Minibinder variants against a bacterial group 1 truncated hemoglobin

The target is a bacterial group 1 truncated hemoglobin.

Target sequence: MSTLYERLGGEEAVDAAVDIFYDKVIADERISDYFINLDMVAQATKQKNFLTMVFGGPSNYGGKDMRSGHAHLGLNEEHFDAVVENLAATLQELNVAESDINDVANIANSVKDDVLNR

Starting binder, the first reference: PSLEQRLLRLLRRKFREAFPDDPNADFPAFIVFLMILGFAKAGGKTEEEVEEVMRNARRALEEVRRAQ

Structure prediction before any mutation:
């Protein structure tokens, strides 16, 4: 039986999504501070390997530190909105159906209070 | 709580456990959560697949914790 990883498009899909997303968030001044002083190539590699493991792909997680490179207290609403917007733009660039993008955004917003600890 | 709320809470708990000295551990947990949501919508999803994702995330983050 195929893994979720294989059904999602495997390494190619995960690589593209992570690369596009990280390019967008480092350019977004609302949240780029979380990535200051990071080697973004190494960070993207860690994220790709982590998602690969989570989706049931080849288990080879070599990047063990998923922390941001900037000590910052908590997520605020601006950070939340910026991350969701950049994810939506990433999915749009990958030609994900607009209805699916809207579903993802709605689900993310339904957990906003949990994320913001309010 | 919804299945998505359960996934988010699991990821936050495990990231905080794996990186206990990082005051921003919630941020990478949220990024991972959103990437999982986006992939699930792009590739399809079932309750069984989400449960498998949660099991794999638990395993992966436990490996990270042990390596600390």

All structures and effects on binding are computed predictions, not measurements.

Binding after M35I is predicted to be weaker. Met35, in the binder's second helix, sits among target Ala17, Val18, Phe21 and Leu51. The variant cannot be placed reliably, but a shorter, branched side chain plausibly fills this hydrophobic pocket less well than flexible methionine.

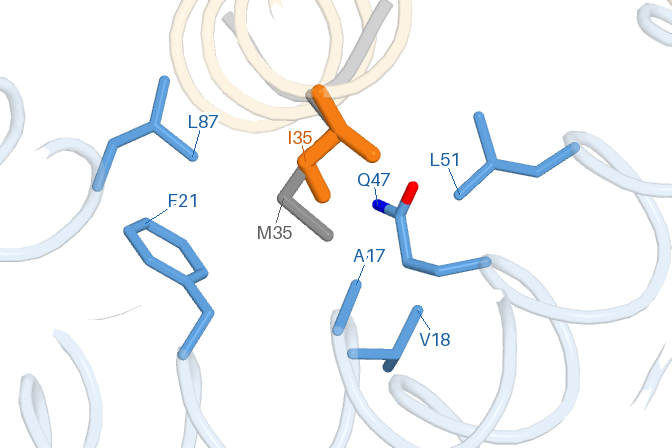
M35I is shown with the old side chain gray, the new one orange, and target residues including Val18, Phe21 and Leu51 blue. Only one of the repeated predictions is pictured each time, with dashes for its possible hydrogen bonds; the description keeps to bonds found in a majority of the models.

For the K41N/A67E variant, predicted binding deteriorates. Binder Lys41 lies against target Val104 and forms a salt bridge with Asp103, while binder Ala67 only grazes target Lys64. No dependable complex emerges. Losing the charge pair is a likely cause, though neither replacement is tested alone.

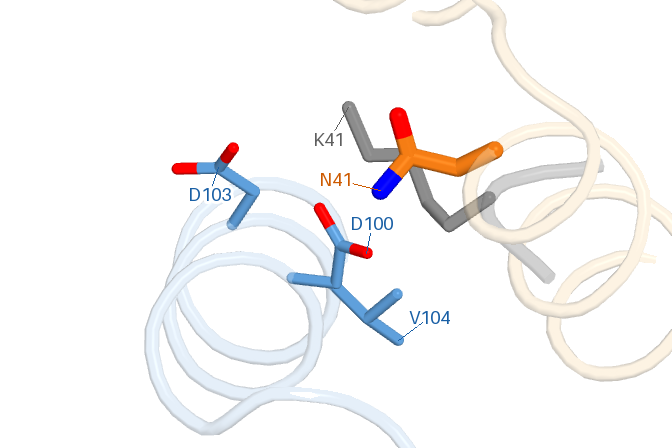
K41N is shown beside target Asp100, Asp103 and Val104.

The F27H variant's engagement with the target is expected to fade sharply. Phe27, early in the binder's second helix, nestles among target Tyr34, Phe35, Leu75 and Val83. The variant's position is uncertain, but histidine is probably too polar for this cluster.

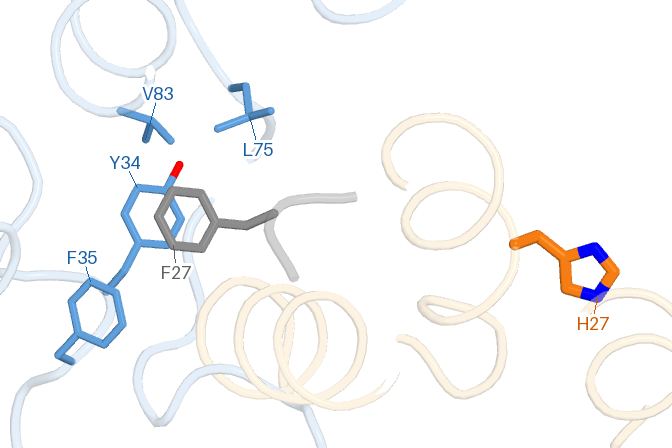
F27H, laid onto the reference pose, is shown with target Tyr34, Phe35, Leu75 and Val83.

For E49W/N56L, we'd expect weaker binding than the reference's. In the binder's third helix, Glu49 touches target Leu4 and pairs with Arg7, and binder Asn56 hydrogen-bonds to the backbone of target Val54. Leucine's side chain cannot make that bond, and tryptophan may be too bulky, but without a trustworthy structure the cause stays open.

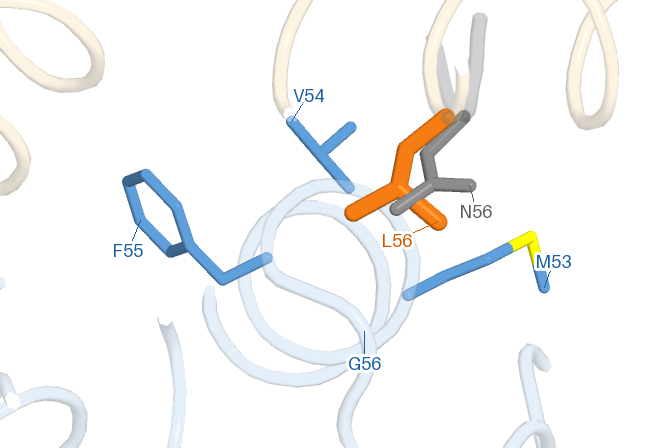
N56L, laid onto the reference pose, is shown near target Met53, Val54 and Phe55.

Binding after K14Y/V32S is predicted to be much stronger. In the binder's first helix, Lys14 has no consistent partner, whereas Tyr14 rests on target Phe50 and Met53. Binder Ser32 keeps valine's contact with target Phe50 and adds a hydrogen bond to Gln47. Binder Leu11 also reaches target Phe50, and binder Phe15 and Phe19 trade target Met66 for Lys46. Both the added packing and the polar bond may contribute. This variant becomes the reference.

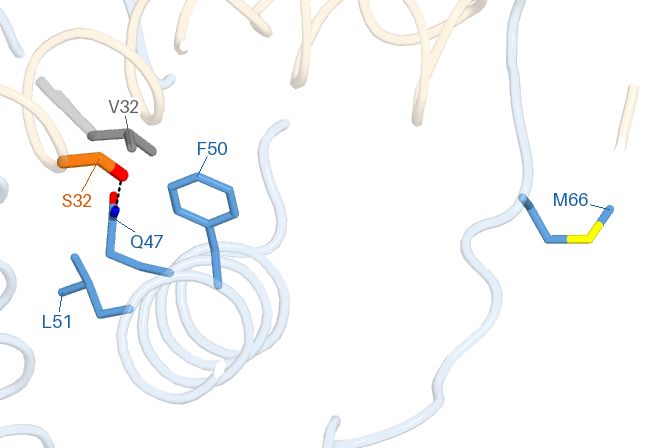
V32S is shown with target Gln47, Phe50, Leu51 and Met66.

For P23W, modelled binding deteriorates greatly. Pro23, in a binder loop, touches target His70 and shares a backbone hydrogen bond with Leu73. Tryptophan instead meets target Asp114 and Val115 as the binder shifts, and binder Arg9 loses its salt bridge to Asp114. The loop may need proline's compactness or rigidity.

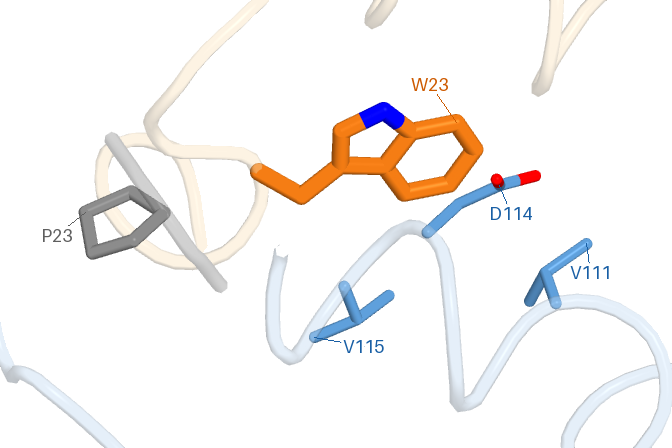
P23W is shown near target Val111, Asp114 and Val115, with the old binder laid onto the new pose.

The L37D variant's engagement is predicted to fade. Leu37, in the binder's second helix, covers target Val104 and Ile107, while aspartate reaches only Ile107. Placing a charge against this nonpolar patch probably adds to the cost of the lost packing.

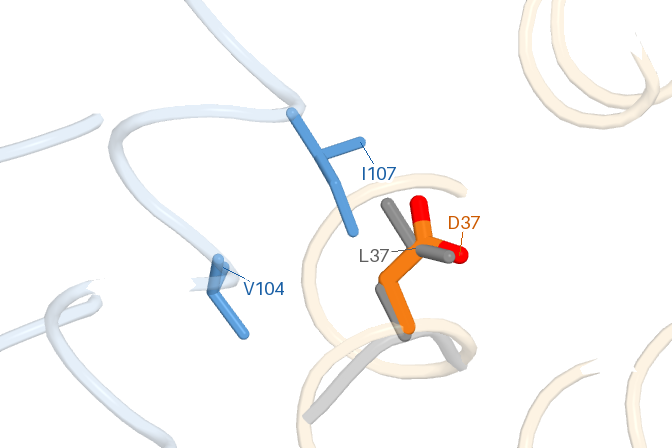
L37D is shown against target Val104 and Ile107.

For E49F, we'd expect stronger binding than the reference's. In this reference, binder Glu49 touches only target Leu4, with no salt bridge. Phenylalanine contacts target Leu4, Leu8 and Phe55, suggesting that a nonpolar residue suits this surface better than an acid. E49F is carried forward.

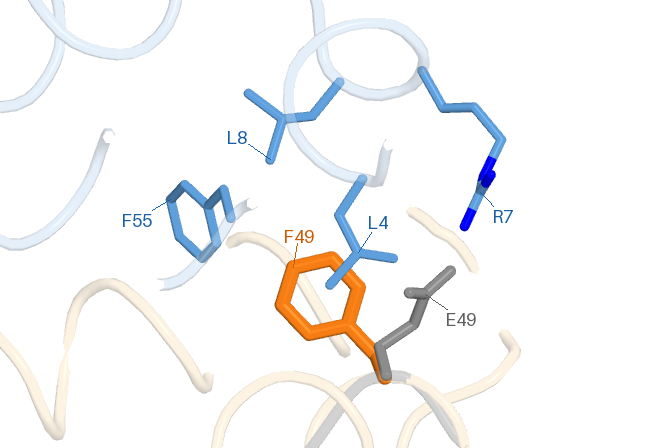
E49F is shown with target Leu4, Arg7, Leu8 and Phe55.

Binding after G43S is computed to be about the same. Neither glycine nor serine makes a lasting target contact from this position late in the binder's second helix, which fits the neutral result. The reference stays.

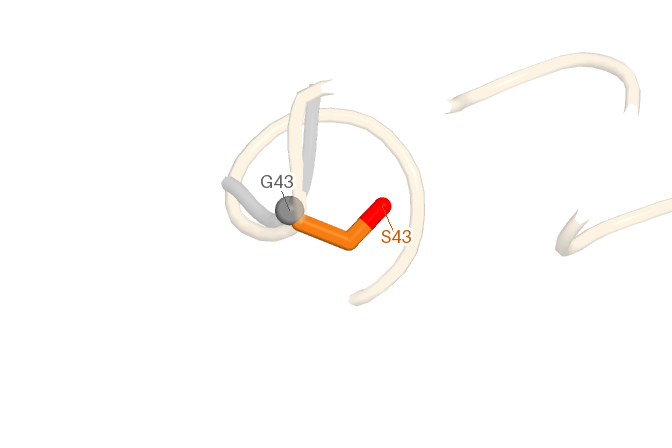
G43S is shown with no target residue near enough to draw.

For P28D, predicted binding persists essentially unchanged. Binder Asp28 keeps proline's backbone hydrogen bond to target Gln47, and adds a hydrogen bond to target Gln43 and a salt bridge with Lys46. Losses elsewhere, including the bond from binder Arg12 to target Asn117, may offset these gains. The reference keeps proline.

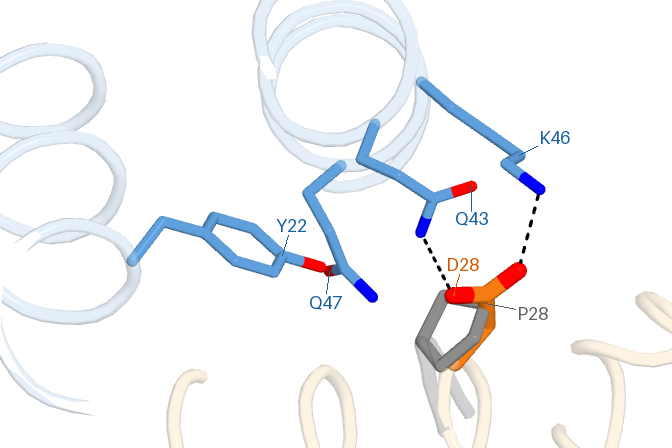
P28D is shown with target Tyr22, Gln43, Lys46 and Gln47.

The D22Q/F27I/N56I variant's engagement is expected to weaken. In the binder's loop, Gln22 loses aspartate's salt bridge to target Lys46. Binder Ile27 gives up target Phe21, Tyr22, Phe35 and Val83 while picking up Leu75 and His79. Binder Ile56 touches target Met53 and Val54 but lacks asparagine's hydrogen bond. Any of these losses could matter.

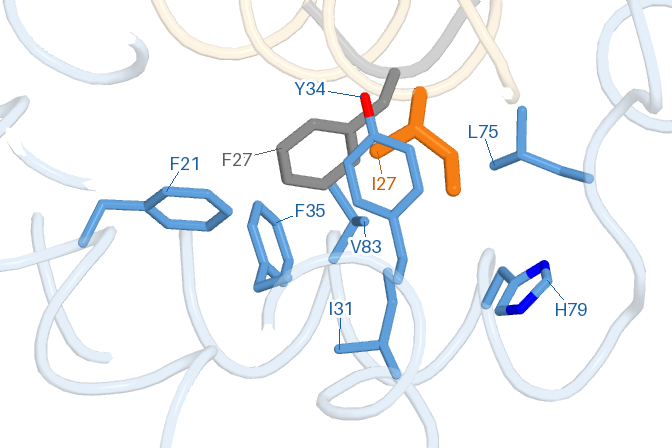
F27I is shown among target Phe21, Ile31, Tyr34, Phe35, Leu75, His79 and Val83.

For R12K/T46Y, we'd expect binding on par with the reference's. Binder Lys12 reproduces arginine's hydrogen bonds to target Asn117 and the Asp114 backbone. Binder Thr46 has no regular contact, and tyrosine merely brushes target Ile107, so little changes at either site. Neither replacement is kept.

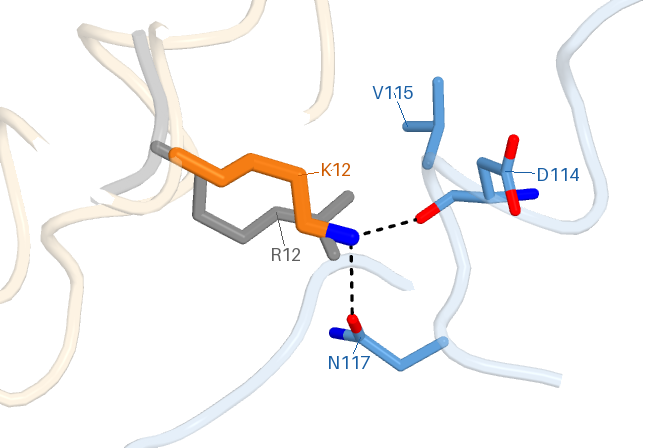
R12K is shown with target Asp114, Val115 and Asn117.

Binding after P28V/E52R is predicted to be weaker. Binder Val28 loses the backbone hydrogen bond to target Gln47. Binder Arg52 touches target Leu4 as glutamate does, but brings a positive charge close to target Arg7. Repulsion, the missing bond or both could be responsible.

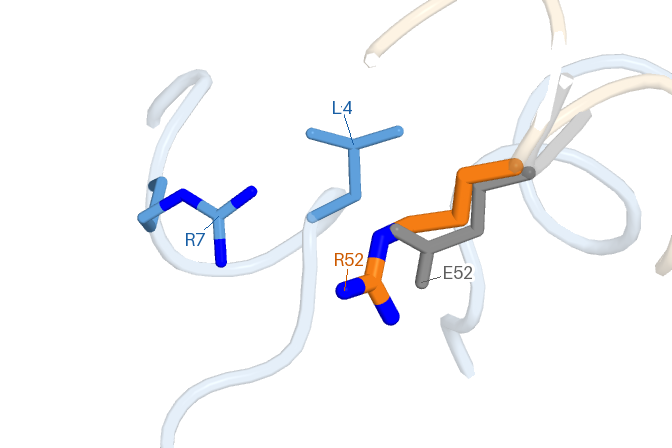
E52R is shown beside target Leu4 and Arg7.

For F49V, modelled binding holds about level. Binder Val49 retains target Leu4 but no longer reaches Leu8 or Phe55. The earlier gain at this position therefore probably owes more to exchanging an acid for a nonpolar residue than to the ring's reach. The reference keeps phenylalanine.

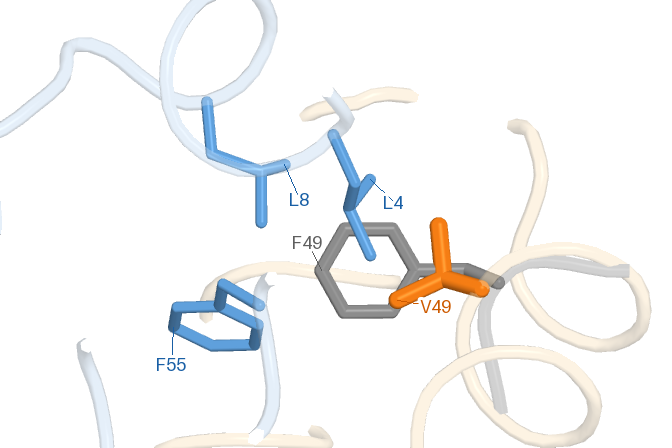
F49V is shown with target Leu4, Leu8 and Phe55.

The F15R/I31Q/S32N variant's engagement is predicted to fade. Binder Arg15 hydrogen-bonds to target Gln43 and Gln47, but loses phenylalanine's contact with Phe50 and puts like charge beside Lys46. Binder Gln31 bonds to target Tyr22 and Gln47 while losing Val83, and binder Asn32 keeps serine's partners. The new hydrogen bonds apparently fail to repay the lost packing and added repulsion, though no single replacement can be blamed.

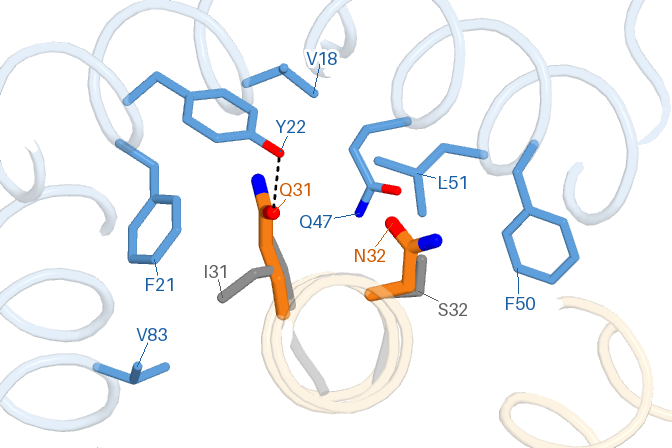
I31Q/S32N is shown with target residues including Phe21, Tyr22, Gln47 and Phe50.

For D22K, we'd expect weaker binding than the reference's. Binder Asp22 pairs with target Lys46 and bonds through its backbone to target His72. Lysine loses both and bonds to the backbone of target Ser68 instead. Together with the variant containing D22Q, this suggests that the loop benefits from an acid here.

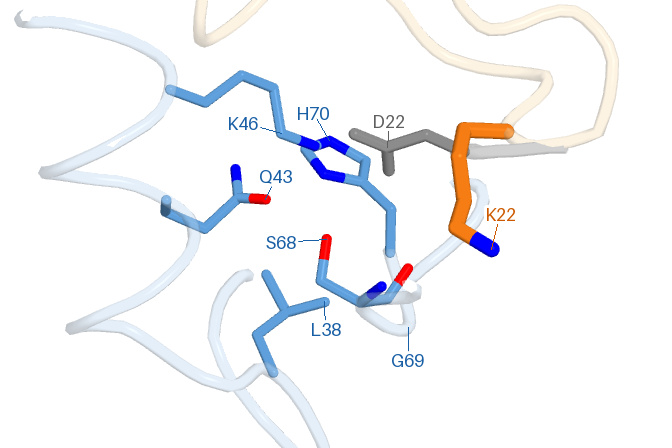
D22K is shown with target residues including Lys46, Ser68 and His70.

Binding after P28D/G43S/F49V is predicted to be stronger. Binder Asp28 again adds bonds to target Gln43 and Lys46, binder Ser43 just skims target Leu8, and binder Val49 retains only target Leu4. Elsewhere, binder Phe27, Ile31 and Phe39 gain target Leu75, Tyr22 and Val14, respectively. Each replacement is neutral alone, and the contacts do not clearly explain their joint benefit. All three enter the reference.

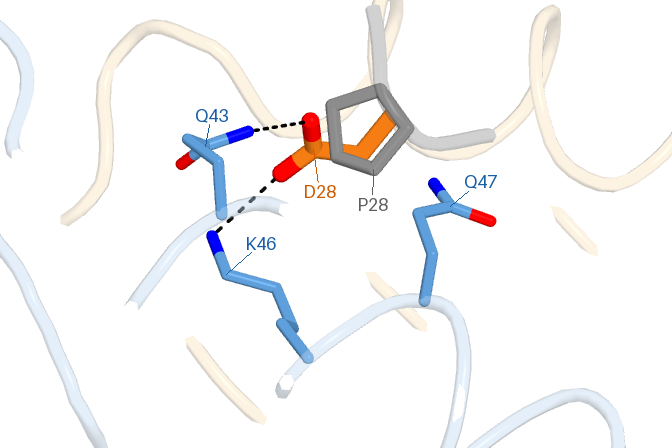
P28D is shown beside target Gln43, Lys46 and Gln47.

For L34I/A57Y, predicted binding deteriorates. Binder Ile34 meets target Val83, Val84 and Leu87, just as leucine does. Binder Tyr57 lies on target Met53 and Val54, where alanine hardly reaches Val54. The contacts leave the decline unexplained, though altered branching or added bulk could strain the fit.

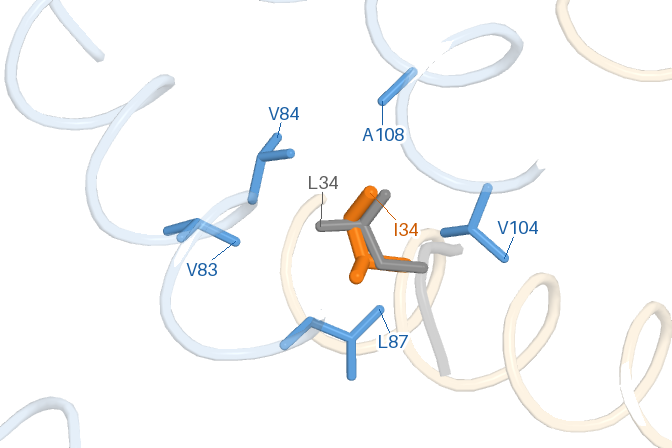
L34I is shown with target residues including Val83, Val84 and Leu87.

The best design overall carries K14Y/P28D/V32S/G43S/E49V. Its interface is confidently modelled, and its predicted binding is far stronger than the starting binder's.

Final sequence: PSLEQRLLRLLRRYFREAFPDDPNADFDAFISFLMILGFAKASGKTEEVVEEVMRNARRALEEVRRAQ

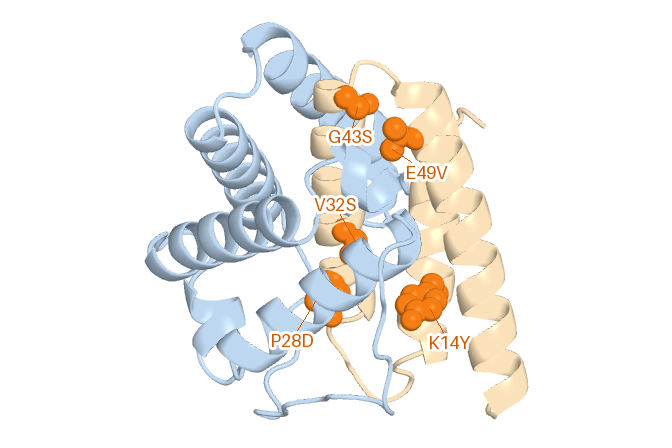
The final complex is shown with the target pale blue, the binder pale orange and the side chains that differ from the start as orange spheres.

The predictions favor a binder whose second helix presents a broad hydrophobic face. The best-supported positions are binder Phe27 against target Tyr34, Phe35 and Val83, binder Met35 in the pocket around target Phe21 and Leu51, and binder Leu37 on target Val104 and Ile107. Binder Phe30, Ile31, Leu34 and Phe39 extend that face, though none is tested alone. Around target Phe50, the favored arrangement has binder Tyr14 and Phe15, with binder Ser32 bonding to target Gln47. Binder position 49 does well with valine or phenylalanine beside target Leu4.

Around this core, the predictions favor complementary charges: binder Asp22 near target Lys46, probably binder Lys41 near target Asp103, and binder Asp28 when combined with Ser43 and Val49. Binder position 12 appears to accept arginine or lysine, while binder Pro23 and probably Asn56 are worth preserving. The predictions argue against polar or shorter side chains at the hydrophobic anchors, bulk at binder position 23, and positive charges close to target Lys46 or, less certainly, Arg7.